A tryptophan in a loop of the target, a bacterial YcfA family protein, sits in the middle of the site this nanobody is designed against. Around it lie lysine and arginine side chains and the largely nonpolar face of a helix. All structures and changes in binding described here come from computation, with nothing measured at the bench.

Target sequence: MAIDFFKIRGLTAGEIIGALLADGFVWRKSRRGTSHRRYFHNDGRRVTVAFHGANTTFVPKTLKSMVEEQAGWTEDDLVRLGLMKR

Starting nanobody (VHH): EVQLLESGGGEVQPGGSLRLSCAASGFTFSDYPMSWYRQAPGKQREWVSTIGSEGYTFYAESVKGRFTISRDNAKNTLYLQMSSLRAEDTAVYYCATPDQSDGDPDGENKMYWGQGTLVTVKP

Backbone model:
């Protein structure tokens, strides 16, 4: 089932990072001190989060990329991780 | 050599409070995120909370509003203030930080772990 992005349009960087850590991603320290934080999973998934503070929000295209393309999350995953209520 | 040593565990009644500490050495503590994980008997280890080097905090939904993570960079110490404790919070709590191997995109991701401290919430 396709993700209802209207329900999650207000997710913050802090909420997404918390969910990434809960789903087994690990933050790697960058050599270049950028605002873009990278999270890596042992299964090869990688997620980049533009982090300008925990309350950072994202335009719909960016949110969709992080959630569906990069993290590979389904609606069931989002519910399990506390990012969405059914 | 990275060393993490947890303390402060014990038995409490439901609704009680405990403060866990983690003494860290062998790395530049202030540069790295620090996390708490826990493992209940017969279950997989689960993430509890993370505090970034900049001080931002992140919590698992199951503990949000009840647990507070903090750090004291001058003392190289990580804390977890736990309140409103429930039976399901019974677990061994682990302090953790990511591997210090910067700049190698093909390097293995590793976490360094402490020995753990037991928290028991009586039924």
């Amino acid at each position: 089932m396709a993700i209802d992005f209207f329900k999650i349009r207000g997710l913050t960087a802090g909420e997404i990072i918390g969910a990434l850590l809960a789903d087994g991603f690990v933050w790697r320290k960058s050599r270049r001190g950028t605002s873009h934080r990278r999270y890596f999973h042992n299964d090869g998934r990688r997620v980049t989060v533009a982090f300008h503070g925990a309350n950072t929000t994202f335009v719909p295209k960016t949110l969709k990329s992080m959630v569906e393309e990069q993290a590979g999350w389904t609606e069931d995953d989002l519910v399990r991780l506390g990012l969405m209520k059914r | 050599e990275v060393q993490l040593l947890e303390s402060g565990g014990g038995e409490v009644q439901p609704g009680g409070s405990l403060r866990l500490s983690c003494a860290a050495s062998g790395f530049t503590f202030s540069d790295y995120p620090m996390s708490w994980y826990r493992q209940a008997p017969g279950k997989q280890r689960e993430w509890v909370s993370t505090i970034g080097s900049e001080g931002y905090t992140f919590y698992a939904e199951s503990v949000k509003g009840r647990f507070t993570i903090s750090r004291d960079n001058a003392k190289n110490t990580l804390y977890l203030q736990m309140s409103s404790l429930r039976a399901e919070d019974t677990a061994v709590y682990y302090c953790a930080t990511p591997d210090q191997s910067d700049g190698d995109p093909d390097g293995e991701n590793k976490m360094y772990w402490g020995q753990g401290t037991l928290v028991t919430v009586k039924p």

Residues are numbered sequentially along each chain, without an antibody numbering scheme. In the starting model, the nanobody's CDR1 meets target Trp27 and Lys29, while CDR3 reaches Val26 and Arg28. CDR2 and framework Trp47 cover the target helix, and CDR2 also extends to target Arg37 and the loop around Phe51. Each variant is compared with its parent, meaning the best design so far.

## Variant 1: E54W

E54W, in CDR2, lowers predicted affinity. The parent's Glu54 forms a salt bridge with target Arg37, which a neutral tryptophan cannot reproduce. The variant has no reliable modelled pose, so its contacts are unknown, but losing that charge pair is the likely cost.

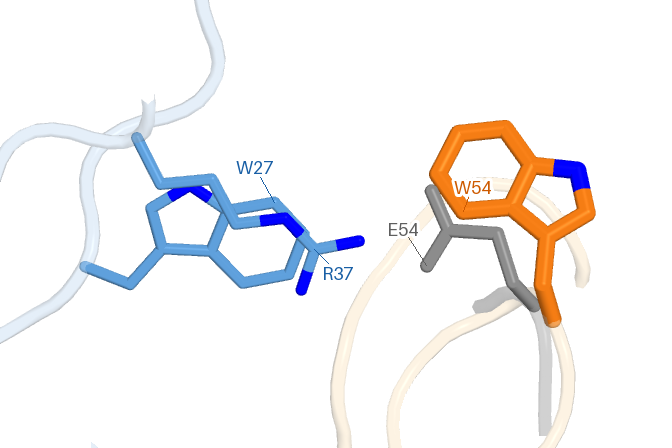
E54W is laid onto the parent's pose, with the old side chain gray, the new one orange, and target Trp27 and Arg37 blue. The close-ups each come from a single predicted structure, whose polar contacts are dashed; the text counts only contacts that most of the models share.

## Variant 2: D102Y

With D102Y in CDR3, predicted affinity falls. Asp102 only grazes target Lys29 and Arg31, and the tyrosine variant cannot be placed with confidence. Charges attract without close contact, so the aspartate may help simply by lying near two basic residues.

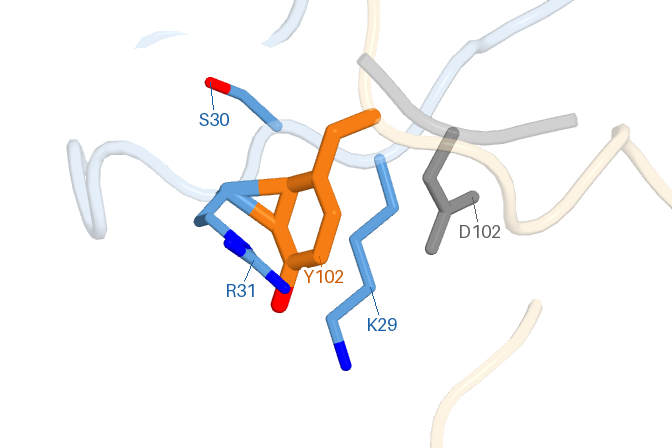
D102Y is shown with target Lys29, Ser30 and Arg31.

## Variant 3: P33I

The CDR1 mutation P33I leaves predicted affinity about where it was. Pro33 rests against target Trp27, while the isoleucine's placement is uncertain. Exchanging one nonpolar side chain for another seems to offer little here, and the parent keeps its proline.

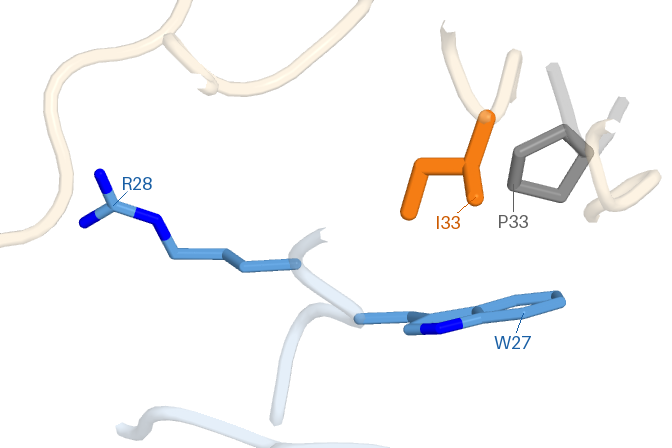
P33I appears beside target Trp27 and Arg28.

## Variant 4: G103R

Predicted affinity falls when G103R is made in CDR3. Gly103 has no consistent contact with the target, and the variant lacks a dependable pose, so contacts do not explain the result. Arginine might be repelled by this basic surface, or the loop might need glycine's flexibility.

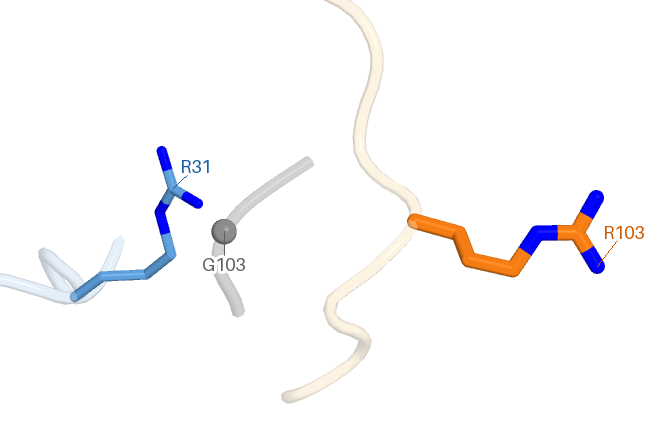
G103R is overlaid on the parent's pose near target Arg31.

## Variant 5: Y56L

Y56L, in CDR2, brings predicted affinity down. Tyr56 lies against target Phe51, Gly53 and Ala54, whereas the model cannot settle where the leucine variant sits. A flat ring suits a surface made of another ring and two small residues, and branched leucine probably covers it less well.

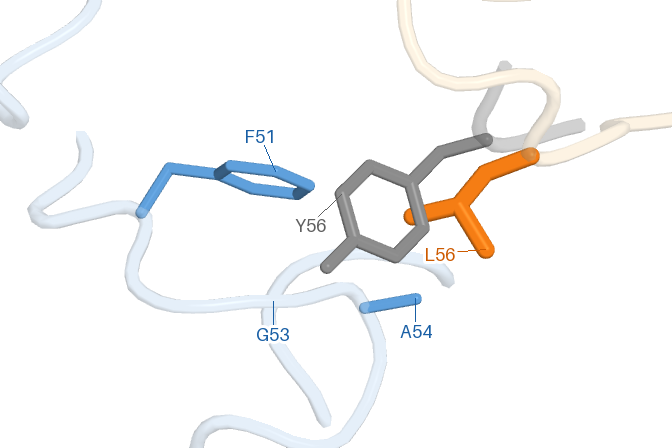
Y56L is shown with target Phe51, Gly53 and Ala54.

## Variant 6: Y56T

At the same position, Y56T also lowers predicted affinity. No trustworthy pose emerges. Threonine keeps a hydroxyl but is much shorter than tyrosine, which suggests that a hydroxyl alone cannot replace the ring's packing on the target's Phe51 loop.

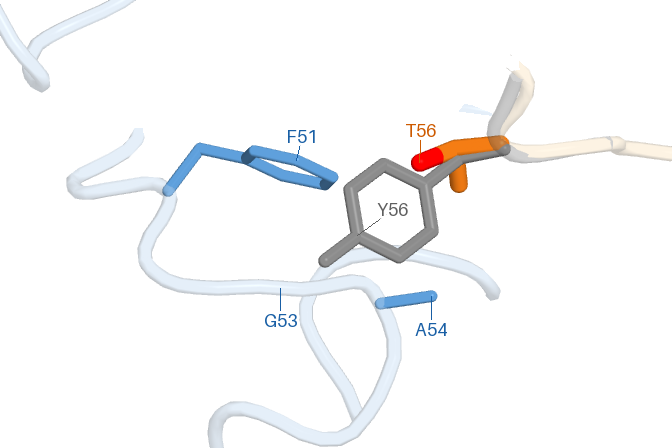
Y56T is laid onto the parent's pose beside target Phe51, Gly53 and Ala54.

## Variant 7: F58S

Predicted affinity drops with F58S in CDR2. Phe58 covers Gly14, Ile17 and Gly18 on the target helix and also touches target Phe51. The glycines leave room for a ring to lie close to the helix backbone. Small, polar serine would probably leave that patch bare, though the variant's pose is unresolved.

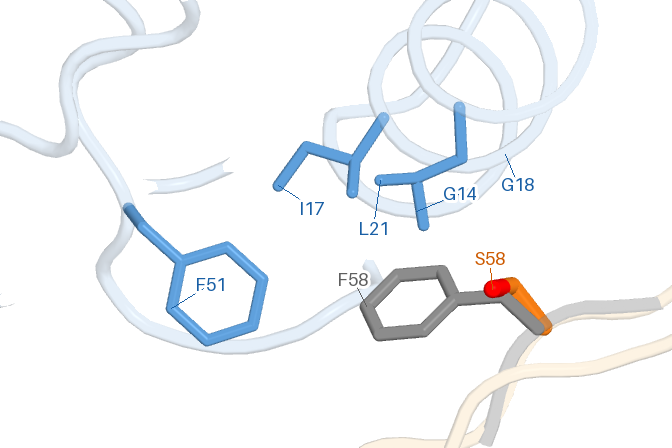
F58S is overlaid on the parent's pose with target Gly14, Ile17, Gly18, Leu21 and Phe51.

## Variant 8: D31F

D31F, in CDR1, makes predicted affinity fall. In the parent, Asp31 packs against target Lys29 and forms a salt bridge with it. The variant gives no reliable contacts to compare, so the cost could come from the missing charge, the added bulk or both.

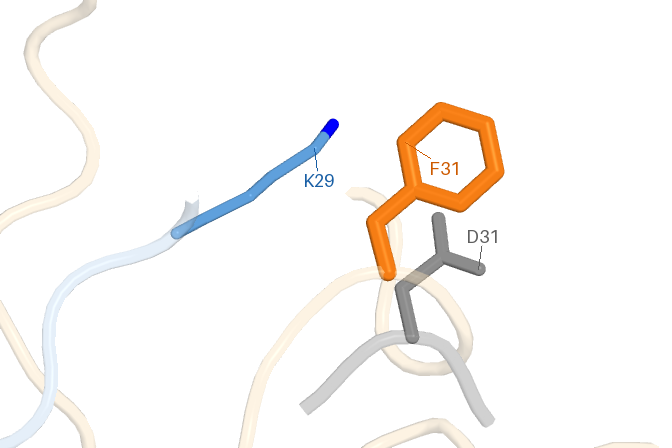
D31F appears next to target Lys29.

## Variant 9: Y56V

Back in CDR2, Y56V reduces predicted affinity. The complex is too uncertain to read, but valine is probably too short to span target Phe51, Gly53 and Ala54 as tyrosine does. Together with the leucine result, this suggests that being hydrophobic is not enough here.

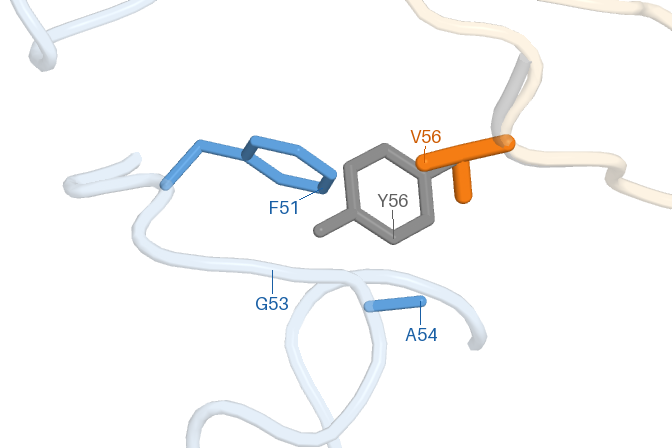
Y56V is set on the parent's pose with target Phe51, Gly53 and Ala54.

## Variant 10: F58M

With F58M, predicted affinity falls below the parent's. Methionine keeps this CDR2 position nonpolar, yet yields no convincing pose. Since serine also does worse, the glycine-bearing face of the target helix seems to prefer phenylalanine's broad, rigid ring.

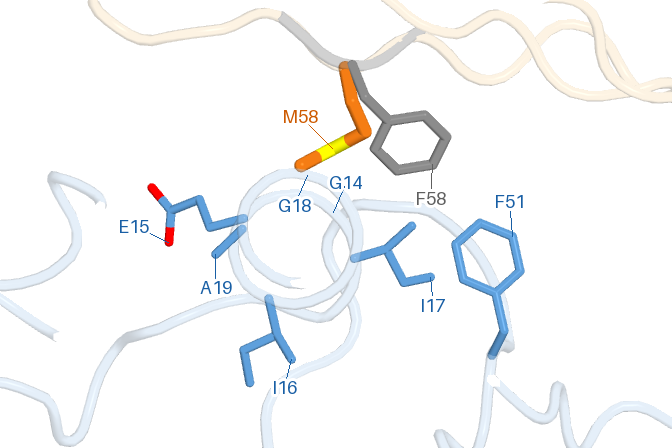
F58M is laid onto the parent's pose beside target residues Gly14 through Ala19 and Phe51.

## Variant 11: N109E

The CDR3 mutation N109E lowers predicted affinity. Asn109 packs against target Arg28 and hydrogen bonds to it, while the glutamate's contacts cannot be established. An acid near arginine looks attractive, but glutamate is longer and its side chain cannot donate a hydrogen bond. The amide's geometry may matter more here than charge.

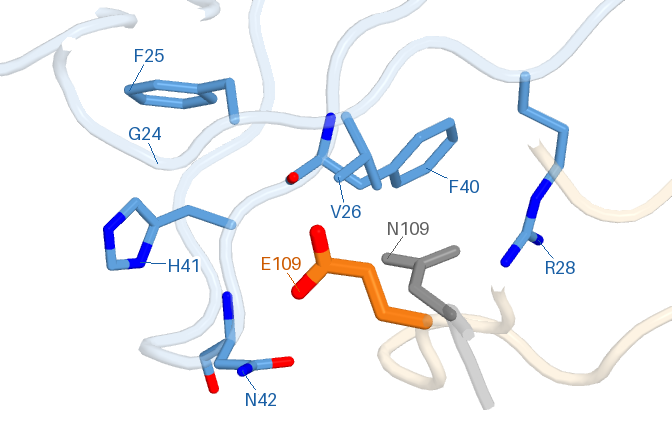
N109E is shown among target residues including Val26, Arg28, Phe40 and Asn42.

## Variant 12: P98Y

Predicted affinity declines with P98Y, near the start of CDR3. Pro98 only brushes target Trp27, and the variant is not confidently placed, so contacts explain little. Proline may help shape the base of the loop, or tyrosine may be too large for the space.

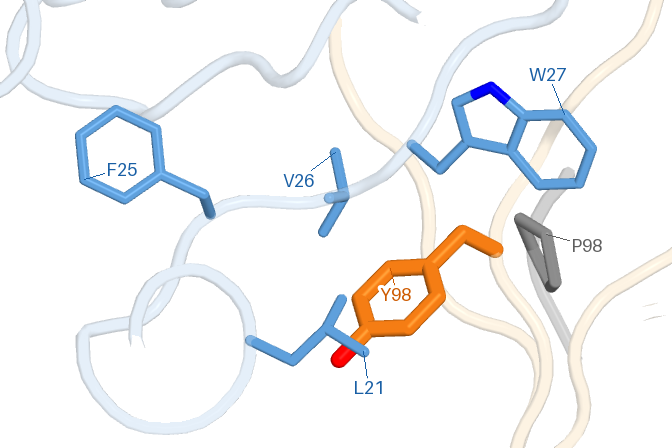
P98Y appears with target Leu21, Phe25, Val26 and Trp27.

## Variant 13: E108P

With E108P in CDR3, predicted affinity rises, and this variant becomes the parent. Glu108 has no steady partner on the target, and Pro108 itself only skims Arg28 and Asn42.

The new bonds come from its neighbors. The backbone of binder Gly107 gains a hydrogen bond to target Arg28. Binder Asn109 gains one to the backbone of target Phe40 and, through its own backbone, another to target Asn42. Proline restricts backbone rotation, so it plausibly holds the loop in a shape that lines up these groups.

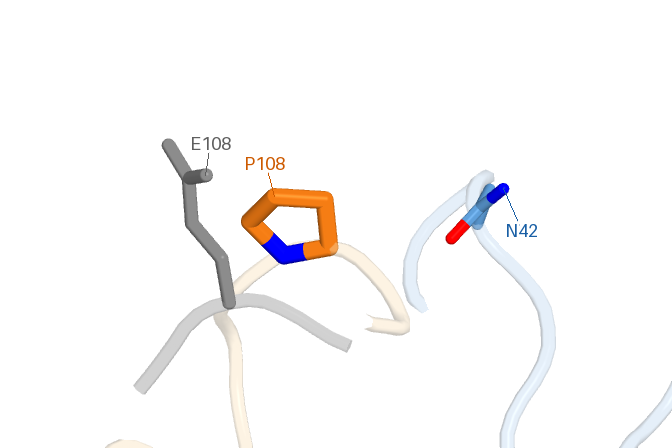
E108P is shown near target Asn42, with the old binder laid onto the new pose.

## Variant 14: P33D

P33D, in CDR1, raises predicted affinity and is carried forward with Pro108. Asp33 rests on target Trp27 as the proline did, and over in CDR3 the backbone of Pro105 gains a hydrogen bond to target Arg28. The local contacts do not account for the rise, since Asp33 has no salt bridge in this model. Isoleucine made no clear difference earlier, so general attraction to the basic surface is a reasonable guess.

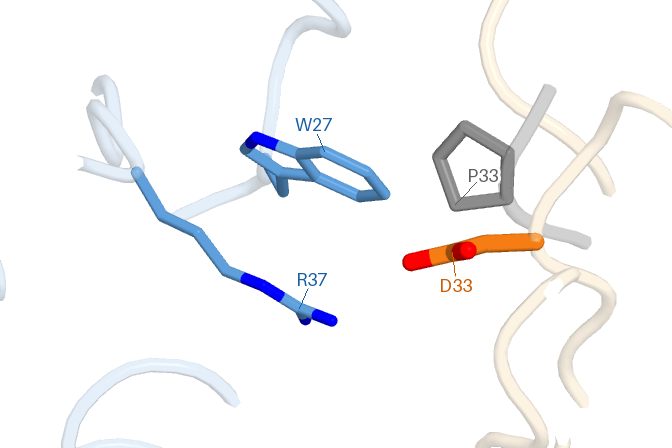
P33D is shown with target Trp27 and Arg37.

## Variant 15: G52D

Predicted affinity rises sharply with G52D in CDR2, which joins Asp33 and Pro108 in the parent. Gly52 makes no lasting contact, whereas Asp52 packs against target Trp27 and forms a salt bridge with Arg37.

The surrounding contacts shift too. Binder Asp33 leaves target Trp27 for a salt bridge with Lys29, binder Ser53 hydrogen bonds to the same lysine, and binder Glu54 now lies against Trp27. CDR3 gives up backbone hydrogen bonds from Asp104 to target Arg28 and from Pro105 to target Arg46. The large gain probably reflects both the new charge pair and a better arrangement of its neighbors around the tryptophan.

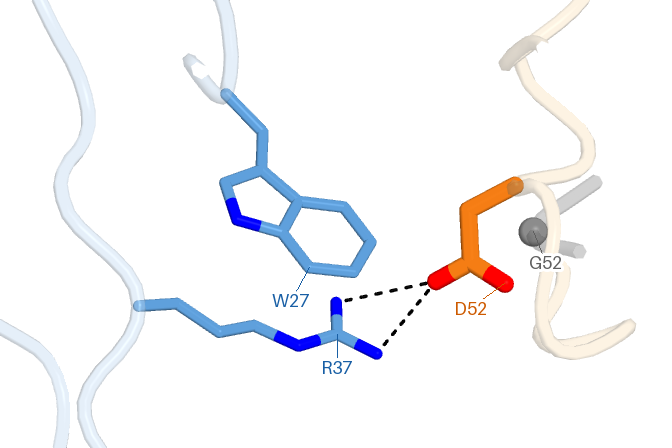
G52D appears beside target Trp27 and Arg37.

## Variant 16: Y56W

Predicted affinity holds roughly steady with Y56W, so the parent retains tyrosine. Tryptophan covers the same target residues, Phe51, Gly53 and Ala54. That fits the idea that this CDR2 position needs an aromatic face, with no evident benefit from a larger one.

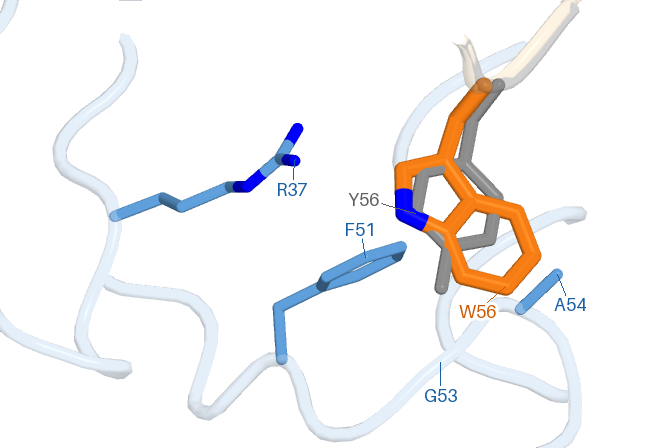
Y56W is shown with target Arg37, Phe51, Gly53 and Ala54.

## Variant 17: D33K

D33K reverses a charge in CDR1, and predicted affinity falls steeply. The parent's Asp33 pairs with target Lys29, while the variant has no dependable pose. Lysine presumably turns that attraction into repulsion. The results for isoleucine, aspartate and lysine, although from different parents, all fit a preference for negative charge here.

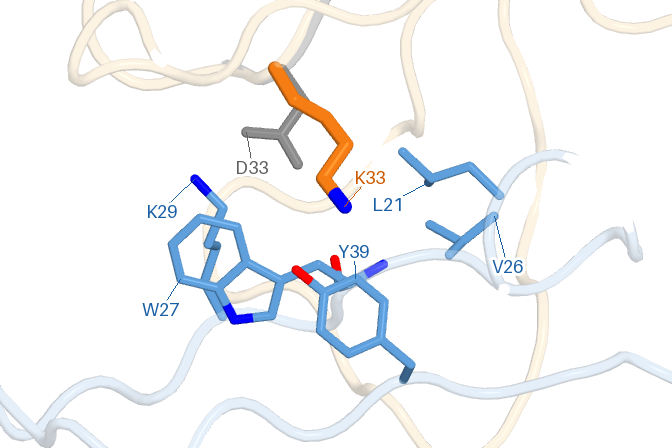
D33K is overlaid on the parent's pose with target Leu21, Val26, Trp27, Lys29 and Tyr39.

## Variant 18: D31A

D31A leaves predicted affinity essentially unchanged and is not carried forward. In this parent, Asp31 in CDR1 makes only glancing contact with target Lys29, as does alanine. The lysine is now engaged by binder Asp33 and Ser53, which may make Asp31 dispensable. The earlier fall with D31F could therefore reflect either phenylalanine's bulk or a parent that still relied on the Asp31 salt bridge.

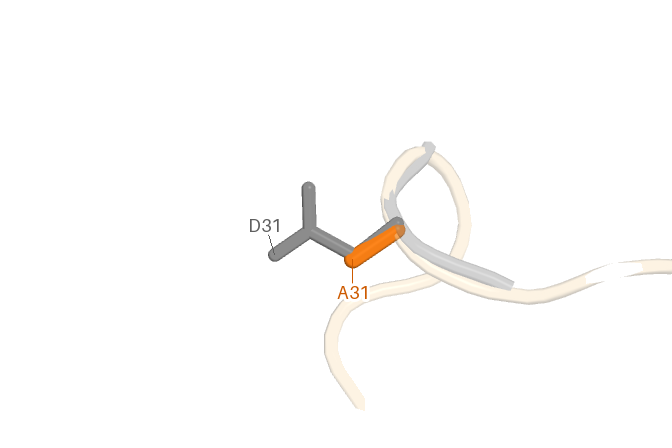
D31A is shown with no target residue close enough to be drawn.

## Variant 19: Y56L

Made again on the current parent, Y56L lowers predicted affinity. This time the contacts can be read: leucine still touches target Phe51 but no longer reaches Gly53 or Ala54. Binder Trp47 also loses its contact with target Gly18. The backbone of binder Pro105 regains a hydrogen bond to target Arg46, apparently too little to offset the lost packing, and Tyr56 stays.

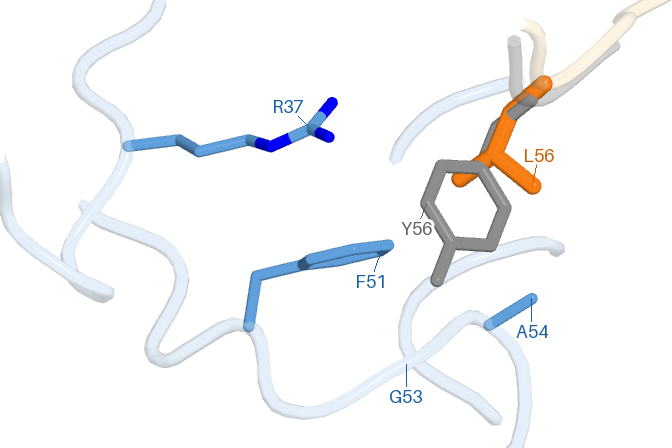
Y56L appears with target Arg37, Phe51, Gly53 and Ala54.

## The best design and what the target favors

The best design of the series is variant 15, which combines P33D, G52D and E108P. Its predicted affinity is far above that of the starting nanobody, and its interface is modelled with confidence.

Its sequence: EVQLLESGGGEVQPGGSLRLSCAASGFTFSDYDMSWYRQAPGKQREWVSTIDSEGYTFYAESVKGRFTISRDNAKNTLYLQMSSLRAEDTAVYYCATPDQSDGDPDGPNKMYWGQGTLVTVKP

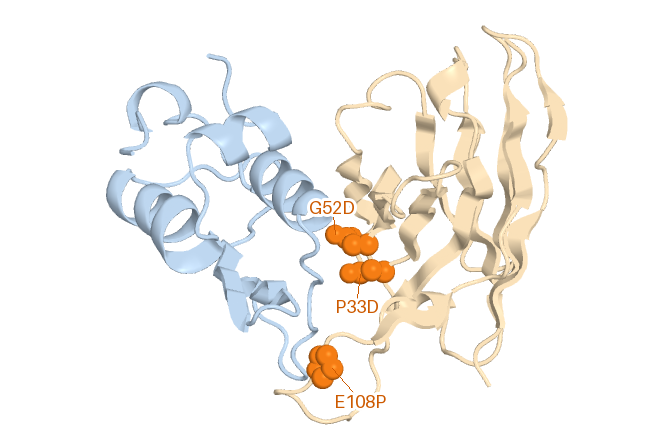
The whole complex is shown with the target pale blue, the binder pale orange and the side chains that differ from the start as orange spheres.

The predictions favor well-placed acidic side chains around target Trp27. Binder Asp52 and Glu54 both lie against the tryptophan and pair with target Arg37, while binder Asp33 and the hydrogen-bonding Ser53 hold target Lys29. With that arrangement in place, binder position 31 tolerates alanine.

On the nonpolar part of the site, they favor aromatic rings. Binder Phe58 covers target Gly14, Ile17, Gly18 and Leu21, and either tyrosine or tryptophan at position 56 spans the target's Phe51 loop. Binder Trp47 and Thr50 also sit on the helix, though no variant tests them.

In CDR3, the models favor proline at 108 and asparagine at 109. The backbones of Pro105, Gly107 and Pro108 hydrogen bond to target Arg28, Asn109 bonds to target Arg28, Phe40 and Asn42, and Asp106 pairs with target Arg46.

The changes to avoid, by these predictions, are positive charge at binder positions 33 and 103, smaller nonaromatic side chains at 56 and 58, glutamate at 109, and bulky aromatics at 31, 54, 98 and 102.